The target was a GIY-YIG domain-containing protein from Bacillota.

Target sequence: MRIFFFLGASGLFYVYIVECKDGTLYTGWTVDIEKRLTAHNRGKGAKYTRSRFPVVLKYLEQVASKPEAFQREYSIKQLTREQKYQLIAQSKSDQLT

Starting antibody Fv, with VH and VL each numbered sequentially: VH: QVQLQESGPGLVKPSETLSLTCTVSGFSVGLDDWHWVRQAPGKGLEWLGVINLGGGTSYNTPFTSRLTISVDTSKNQFSLKLSSVTAADTAVYYCARLRPPFGAHWGQGTLVTVSS VL: EIVLTQSPDFQSVTPKEKVTITCRASQSIEEALHWYQQKPDQSPKLLIKHASQSASGIPSRFSGSGSGTDFTLTINSLEAEDAATYYCQQIYTLPYTFGQGTKLEIK

The predicted pose of the binder on its target:
Amino acid sequence: MRIFFFLGASGLFYVYIVECKDGTLYTGWTVDIEKRLTAHNRGKGAKYTRSRFPVVLKYLEQVASKPEAFQREYSIKQLTREQKYQLIAQSKSDQLT
Amino acid sequence: QVQLQESGPGLVKPSETLSLTCTVSGFSVGLDDWHWVRQAPGKGLEWLGVINLGGGTSYNTPFTSRLTISVDTSKNQFSLKLSSVTAADTAVYYCARLRPPFGAHWGQGTLVTVSS
Amino acid sequence: EIVLTQSPDFQSVTPKEKVTITCRASQSIEEALHWYQQKPDQSPKLLIKHASQSASGIPSRFSGSGSGTDFTLTINSLEAEDAATYYCQQIYTLPYTFGQGTKLEIK
Repeated sequence: MRIFFFLGASGLFYVYIVECKDGTLYTGWTVDIEKRLTAHNRGKGAKYTRSRFPVVLKYLEQVASKPEAFQREYSIKQLTREQKYQLIAQSKSDQLT
Repeated sequence: QVQLQESGPGLVKPSETLSLTCTVSGFSVGLDDWHWVRQAPGKGLEWLGVINLGGGTSYNTPFTSRLTISVDTSKNQFSLKLSSVTAADTAVYYCARLRPPFGAHWGQGTLVTVSS
Repeated sequence: EIVLTQSPDFQSVTPKEKVTITCRASQSIEEALHWYQQKPDQSPKLLIKHASQSASGIPSRFSGSGSGTDFTLTINSLEAEDAATYYCQQIYTLPYTFGQGTKLEIK
């Protein structure tokens, strides 16, 4: 069996959106979403979230490579707040089917 | 659930422009990346290009001078235009969503024949 | 661009036997490889994503493995309905590319 069964070590990448305590949204990427959320919620995350924790995960997508993670994060960051909430809502419906 | 459906003329004359539209349902076309792929009769799959979330495009090298991919958010559609076609452009054309987290979604394909 | 080379191009196989198809990438693509099944007059169907993860609704006899440059699709007890052409695809970077295909036929 290959190392991809060891999450975070198998080359898997995640692009995510969190909602901060002030209602603003933050977009990031990581190889380990649980550790990343813990860091945000201990005030040791990104500069933006350090004054705005706790955060709540609103969107998560798994991507296959680091170049894809950078491209996808960049694209999502260009969305307006309204578009990010549309993405969140439509992706929950898509993932459920 | 997300569905994609190709539409357009099945016959195009040489030197003219091949024009296809993909209608997307179940997801907003402006919120993801959308691809065109083709398959000549009896041949393998060939990736043509993508329109990214936010409107940027990338085309496979042989097509950079002839291919245009665009999006129409009001109709929830994206489109392909391939100019100066020859018989070598005869193929089944697929629109597709190729990102794994949302699953891969393919249209049913439409045959376009380039012939006098 | 990243070239994907499949092997074999064609294989005639007996039902219930194990089938192995390989895909080799011209450079490392980590685990950013998908496997598709395509039957005549149908669109491609995703079998395996990210080298080894089964797509929704895919029979357990299909499995994928590998990383870097060498990837394998395995069918562990071939069924008659598995006669099809199989393609690997890399989604590591644009332009996305496909392998040339492997056609499986039933003896």

Every structure and effect reported here was computed by prediction rather than measured.

Binding-wise, the VH R99->E variant was predicted to be severely impaired relative to the starting design. In CDR-H3, the arginine had formed a salt bridge with target E61 and rested against target R72, despite their shared positive charge. With glutamate, the complex could not be placed with confidence, so there were no new contacts to interpret. The likely cause was that an attraction to target E61 had become a repulsion. The starting design remained the running best.

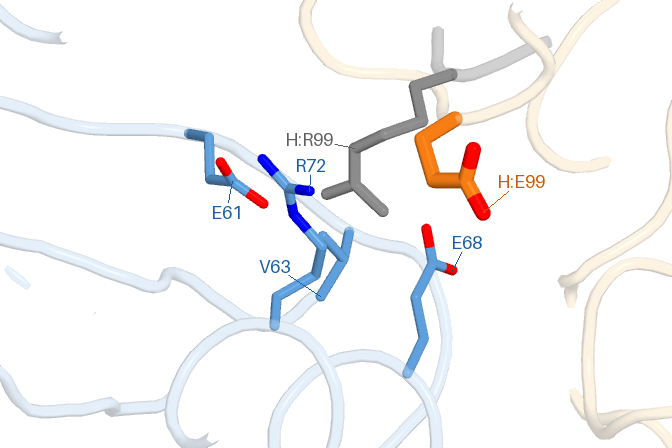
VH R99->E with target E61, V63, E68 and R72, showing the old side chain in gray, the new one in orange and the target residues in blue. Each close-up shows one of several predicted models, with close polar atoms joined by dashes; the description keeps to bonds found in a majority of the models.

In the VL I91->S variant, predicted recognition of the target was better. The CDR-L3 isoleucine had leaned on target A64, whereas serine only grazed target A64, S65 and E68. The binder shifted: VH P101 moved from target E61 to V63 and A64, VL H50 gained a hydrogen bond to the backbone of target G11, and VH Q1 left target T97. Removing a bulky, branched side chain may have let the surrounding loops settle more favorably. The edit was carried forward.

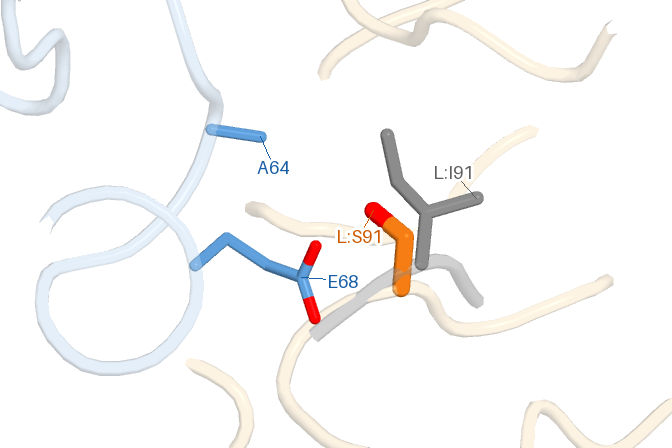
VL I91->S with target A64 and E68.

Against the target, the VL Y96->F variant was predicted to perform worse than the running best. The CDR-L3 tyrosine had made a hydrogen bond to target E68, and phenylalanine kept no stable contact. Since the two side chains differ only by a hydroxyl, the loss of a polar partner for the target carboxylate was the simplest explanation. Tyrosine was retained.

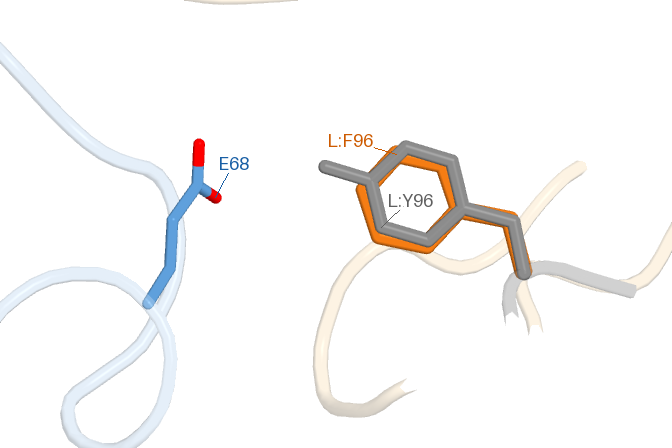
VL Y96->F with target E68.

When the binder underwent VH L31->H, its complex with the target was expected to form far less readily. The CDR-H1 leucine had nestled against target L79, Q83, Q86 and L87, a largely helical patch, of which histidine reached only Q86 and L87. The binder also moved, losing a hydrogen bond from VH S28 to target Q90, another from VL H50 to the target G11 backbone, and the contact of VH P101 with target A64. A flat, polar ring probably suited the target leucines poorly, with consequences across both chains. The edit was dropped.

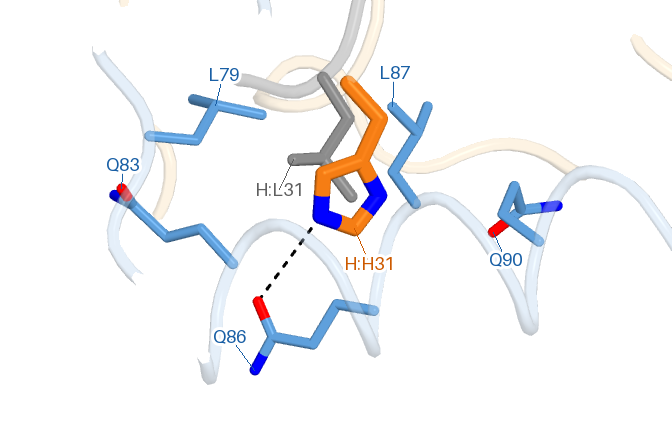
VH L31->H with target L79, Q83, Q86, L87 and Q90.

VH L53->I rendered the binder more potent at binding the target in the prediction. In CDR-H2, leucine had touched target S75, I76 and L79, and isoleucine kept only S75 and L79. The contacts alone did not explain the gain. Isoleucine is similarly hydrophobic but branches closer to the backbone, which may have suited this surface or steadied the loop. This variant, which also carried VL S91, became the running best.

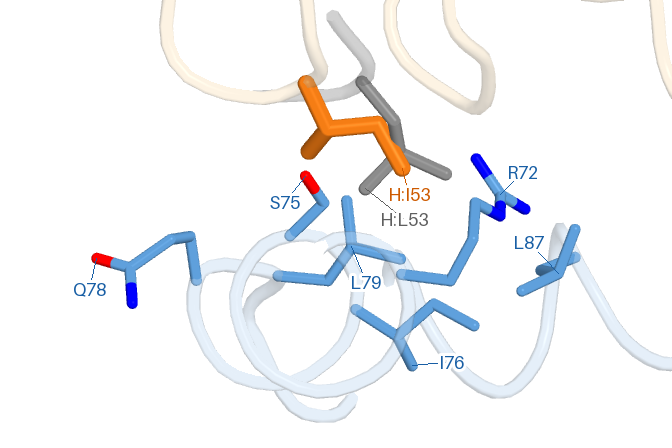
VH L53->I with target R72, S75, I76, Q78, L79 and L87.

For the binder carrying VL T93->F, the modelled association with the target was about on par with the running best. The CDR-L3 threonine had only skimmed target P67, while phenylalanine lay against it, as aromatic rings often do with proline. Meanwhile, VL Y96 lost its hydrogen bond to target E68. The nonpolar gain and the polar loss may have cancelled, and the edit was not kept.

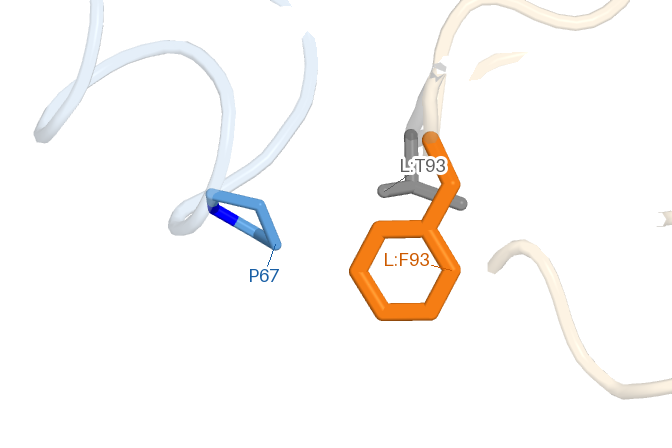
VL T93->F with target P67.

Binding-wise, the VL Y92->S variant was predicted to be essentially unchanged. The CDR-L3 tyrosine had covered target S65 and P67, with its backbone hydrogen bonded to S65. Serine made only glancing contact there and at target E68. VL E30 gained contacts with target F13 and S65 and a hydrogen bond to the target K66 backbone. Against that, VH L31 left target L87, VH R97 left target L96, and VH N52 lost a hydrogen bond to target Q71. The interface seemed to have redistributed its contacts without net benefit, and tyrosine stayed.

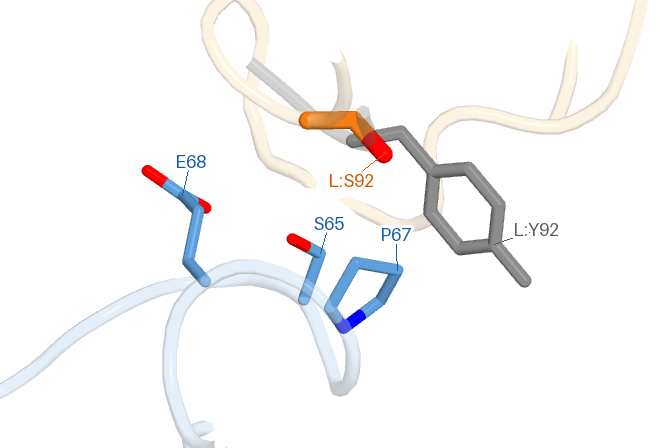
VL Y92->S with target S65, P67 and E68.

In the VH P101->S variant, computed recognition of the target was better. The CDR-H3 proline had sat against target L12, Q62, V63 and A64, whereas serine made a hydrogen bond to the backbone of Q62, in a target strand. As the binder repositioned, VH F102 reached target Y59, and VL E30 met target S65 and bonded to the K66 backbone. VH F27 parted from target D94 and VH L31 from target L87, and VH D33 lost a salt bridge with target R72.

Unlike proline, serine can donate hydrogen bonds and leaves the backbone flexible, and either property could have helped the loop fit the strand. The edit joined VL S91 and VH I53 in the running best.

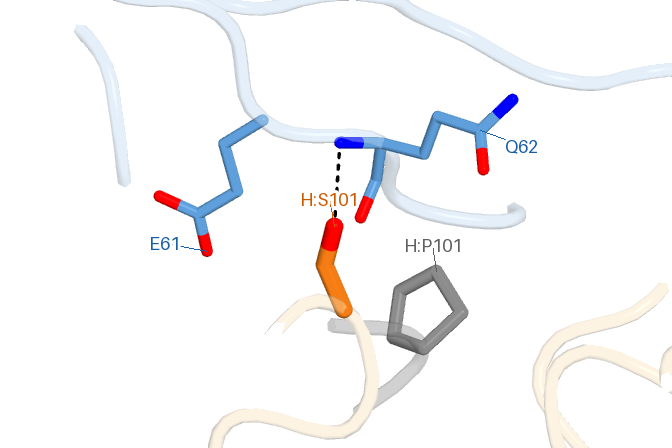
VH P101->S with target E61 and Q62, with the old binder superimposed on the new pose.

Against the target, the VL E31->R variant was predicted to perform roughly on par with the running best. The CDR-L1 glutamate had held target A64 through a hydrogen bond between the two backbones. Arginine preserved it, added a hydrogen bond to the target S10 backbone and lay against target G11. Those extra loop contacts apparently counted for little, perhaps because ordering a long, flexible side chain has its own cost. The edit was not carried forward.

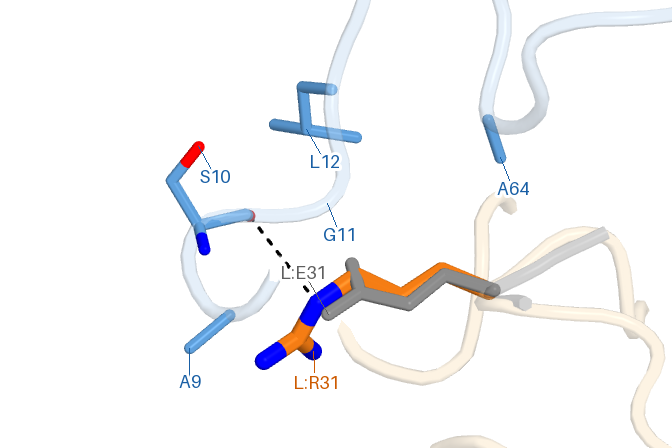
VL E31->R with target A9, S10, G11, L12 and A64.

When the binder underwent VH H105->N, its complex with the target was expected to form about as readily. The CDR-H3 histidine had made a hydrogen bond to target D94, and asparagine found no lasting partner. That bond appeared dispensable, possibly because VH R97 already paired with the same aspartate through a salt bridge. The running best kept histidine.

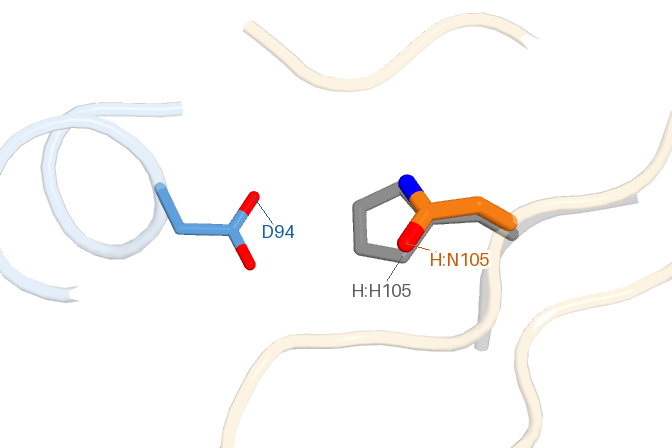
VH H105->N with target D94.

VH L31->F left the binder with lower predicted potency at binding the target. Leucine had contacted target L79, Q83 and Q86. Phenylalanine kept both glutamines but exchanged target L79 for Q90. As with histidine, a ring at this CDR-H1 position failed to engage target L79, which suggested that aliphatic shape mattered and that hydrophobicity alone was not enough. The edit was discarded.

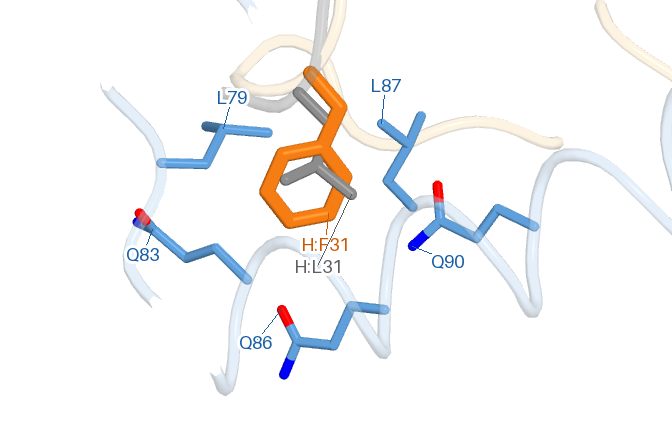
VH L31->F with target L79, Q83, Q86, L87 and Q90.

For the binder carrying VH H105->F, the computed association with the target was comparable to that of the running best. Phenylalanine gave up the histidine's hydrogen bond to target D94 and made no consistent contact of its own, although nearby VH F102 came to rest on that aspartate. A polar and a nonpolar replacement had now both been tolerated, supporting the view that this bond contributed little. The running best was unchanged.

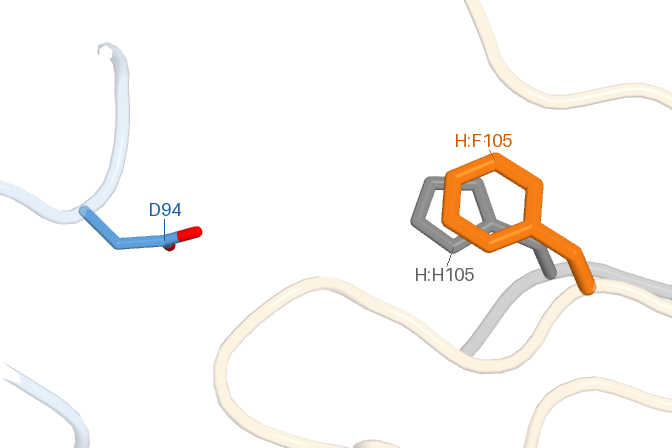
VH H105->F with target D94.

Binding-wise, the VL E31->S variant was about the same in the prediction. Serine maintained the backbone-to-backbone hydrogen bond that glutamate had made with target A64. Acidic, basic and small polar side chains had all fared alike here, as would be expected if this CDR-L1 position worked mainly through its backbone. Glutamate was left in place.

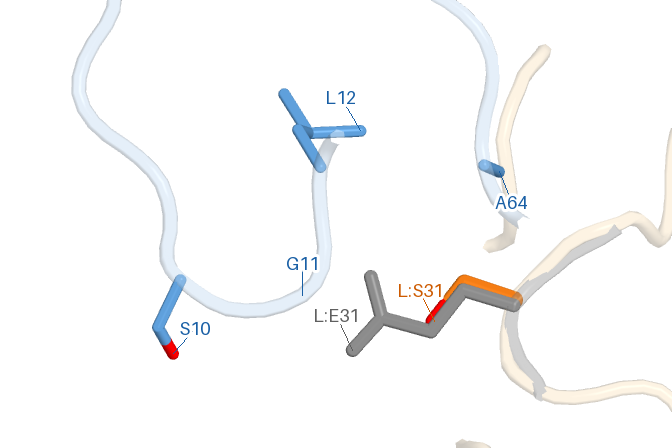
VL E31->S with target S10, G11, L12 and A64.

In the VL Q53->H variant, modelled recognition of the target was intact, with no clear gain. The CDR-L2 glutamine had only brushed target L12 and Q62. Histidine settled more fully against target L12, and VH F102 picked up a contact with target D94. These additions seemed too peripheral to matter, and the edit was not adopted.

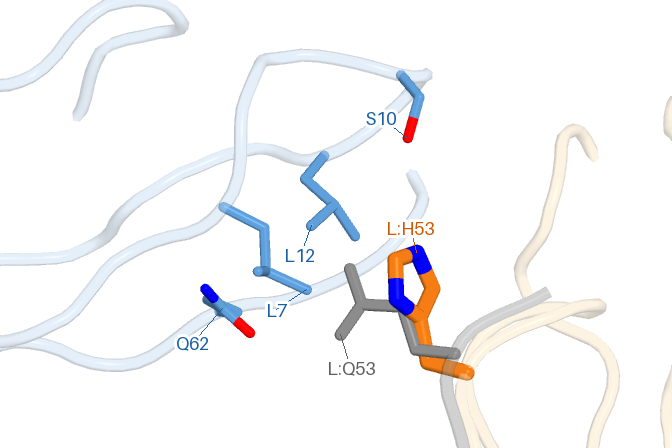
VL Q53->H with target L7, S10, L12 and Q62.

Against the target, the VL E30->D variant was predicted to perform about as well as the running best. The CDR-L1 glutamate had touched target S65 and made a hydrogen bond to the target K66 backbone. Aspartate, shorter by a methylene, kept the first interaction and lost the second. It probably could not reach as far, but the missing bond had little apparent cost. The running best retained glutamate.

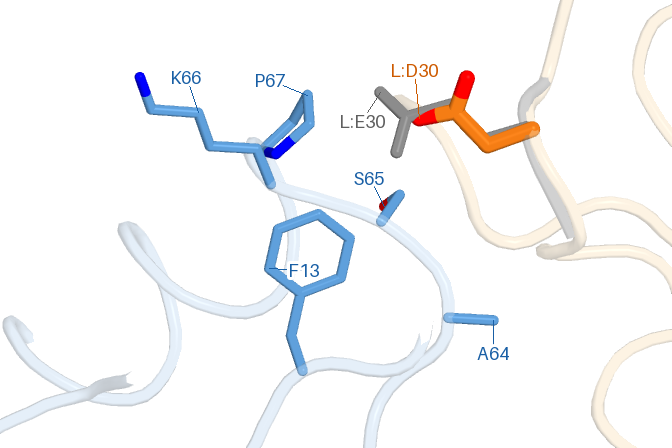
VL E30->D with target F13, A64, S65, K66 and P67.

When the binder underwent VL Q53->T, its complex with the target was expected to form about as readily as before. The shorter threonine lost even the faint contacts that glutamine had made with target L12 and Q62, while VH F102 again met target D94. Neither more nor less contact from this CDR-L2 position had altered the outcome, suggesting a minor role at the rim of the interface. The edit was set aside.

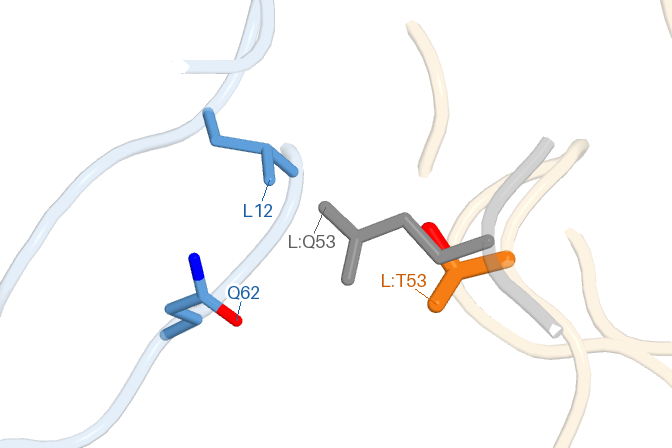
VL Q53->T with target L12 and Q62.

VH L31->Y was predicted to render the binder less potent at binding the target. Like phenylalanine, tyrosine lay against target Q83, Q86 and Q90 and lost the contact that leucine had made with target L79. A new hydrogen bond to target Q86 did not make up the difference. All three ring-bearing replacements had lost target L79 and fared worse, strengthening the inference that this nonpolar fit mattered. Leucine stayed.

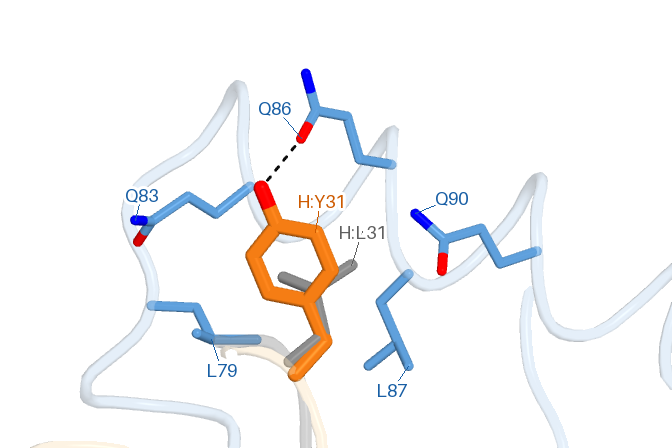
VH L31->Y with target L79, Q83, Q86, L87 and Q90.

For the binder carrying VL A32->R, the predicted association with the target was strongly disfavored relative to the running best. The CDR-L1 alanine had fitted against target A64, whereas arginine merely skirted target S65, P67 and E68. Its neighbors let go as well: VL E31 lost its backbone bond with target A64, and VL E30 lost both target S65 and its bond to the K66 backbone. VH L31 regained target L87, without rescuing the result. The long, charged side chain probably could not fit where a methyl group had been and pushed the loop away. The edit was dropped.

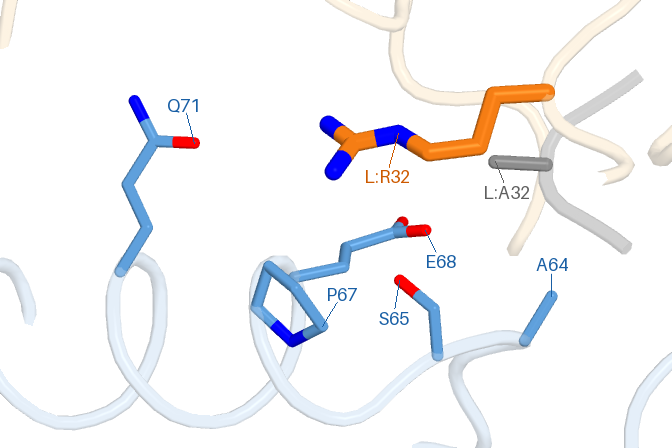
VL A32->R with target A64, S65, P67, E68 and Q71.

The best design overall combined VL I91->S, VH L53->I and VH P101->S. It ranked far above the starting design in predicted binding, and its interface was modelled with confidence.

Final design: VH: QVQLQESGPGLVKPSETLSLTCTVSGFSVGLDDWHWVRQAPGKGLEWLGVINIGGGTSYNTPFTSRLTISVDTSKNQFSLKLSSVTAADTAVYYCARLRPSFGAHWGQGTLVTVSS VL: EIVLTQSPDFQSVTPKEKVTITCRASQSIEEALHWYQQKPDQSPKLLIKHASQSASGIPSRFSGSGSGTDFTLTINSLEAEDAATYYCQQSYTLPYTFGQGTKLEIK

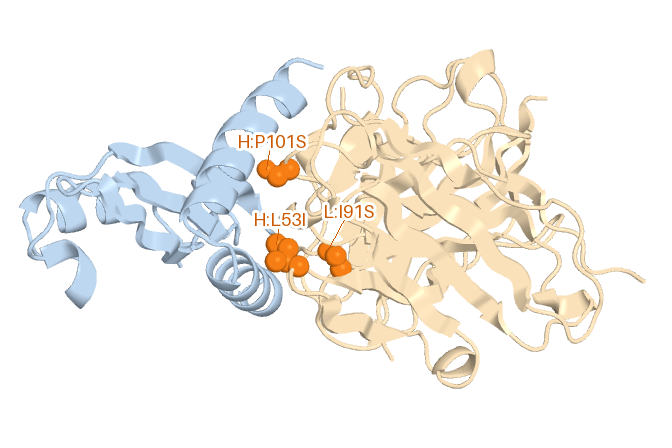
The whole final complex, with the target in pale blue, the binder in pale orange and the side chains that differ from the start as orange spheres.

Along the target strand containing E61 and Q62, the predictions favored arginine at VH 99 to pair with the glutamate, and serine over proline at VH 101 to bond with the backbone. Around target L79, they favored branched aliphatic side chains, with leucine at VH 31 and isoleucine at VH 53. Near target A64 and E68, they favored small residues: alanine at VL 32, and serine at VL 91, which made a hydrogen bond to target E68 in the final model. Tyrosine was preferred to phenylalanine at VL 96, although its bond to target E68 was not among the final contacts.

The final model also placed VH S28 on target Q90, VH D32 on target R72, VH R97 on target D94, and VH F102 among target Y59, E61, S91 and Q95, but no variant tested these positions. VH 105 and VL 30, 31, 53, 92 and 93 tolerated the replacements tried, and extra contacts there brought no clear predicted benefit. What the predictions disfavored most was a negative charge at VH 99, a bulky arginine at VL 32, and a ring at VH 31, especially histidine.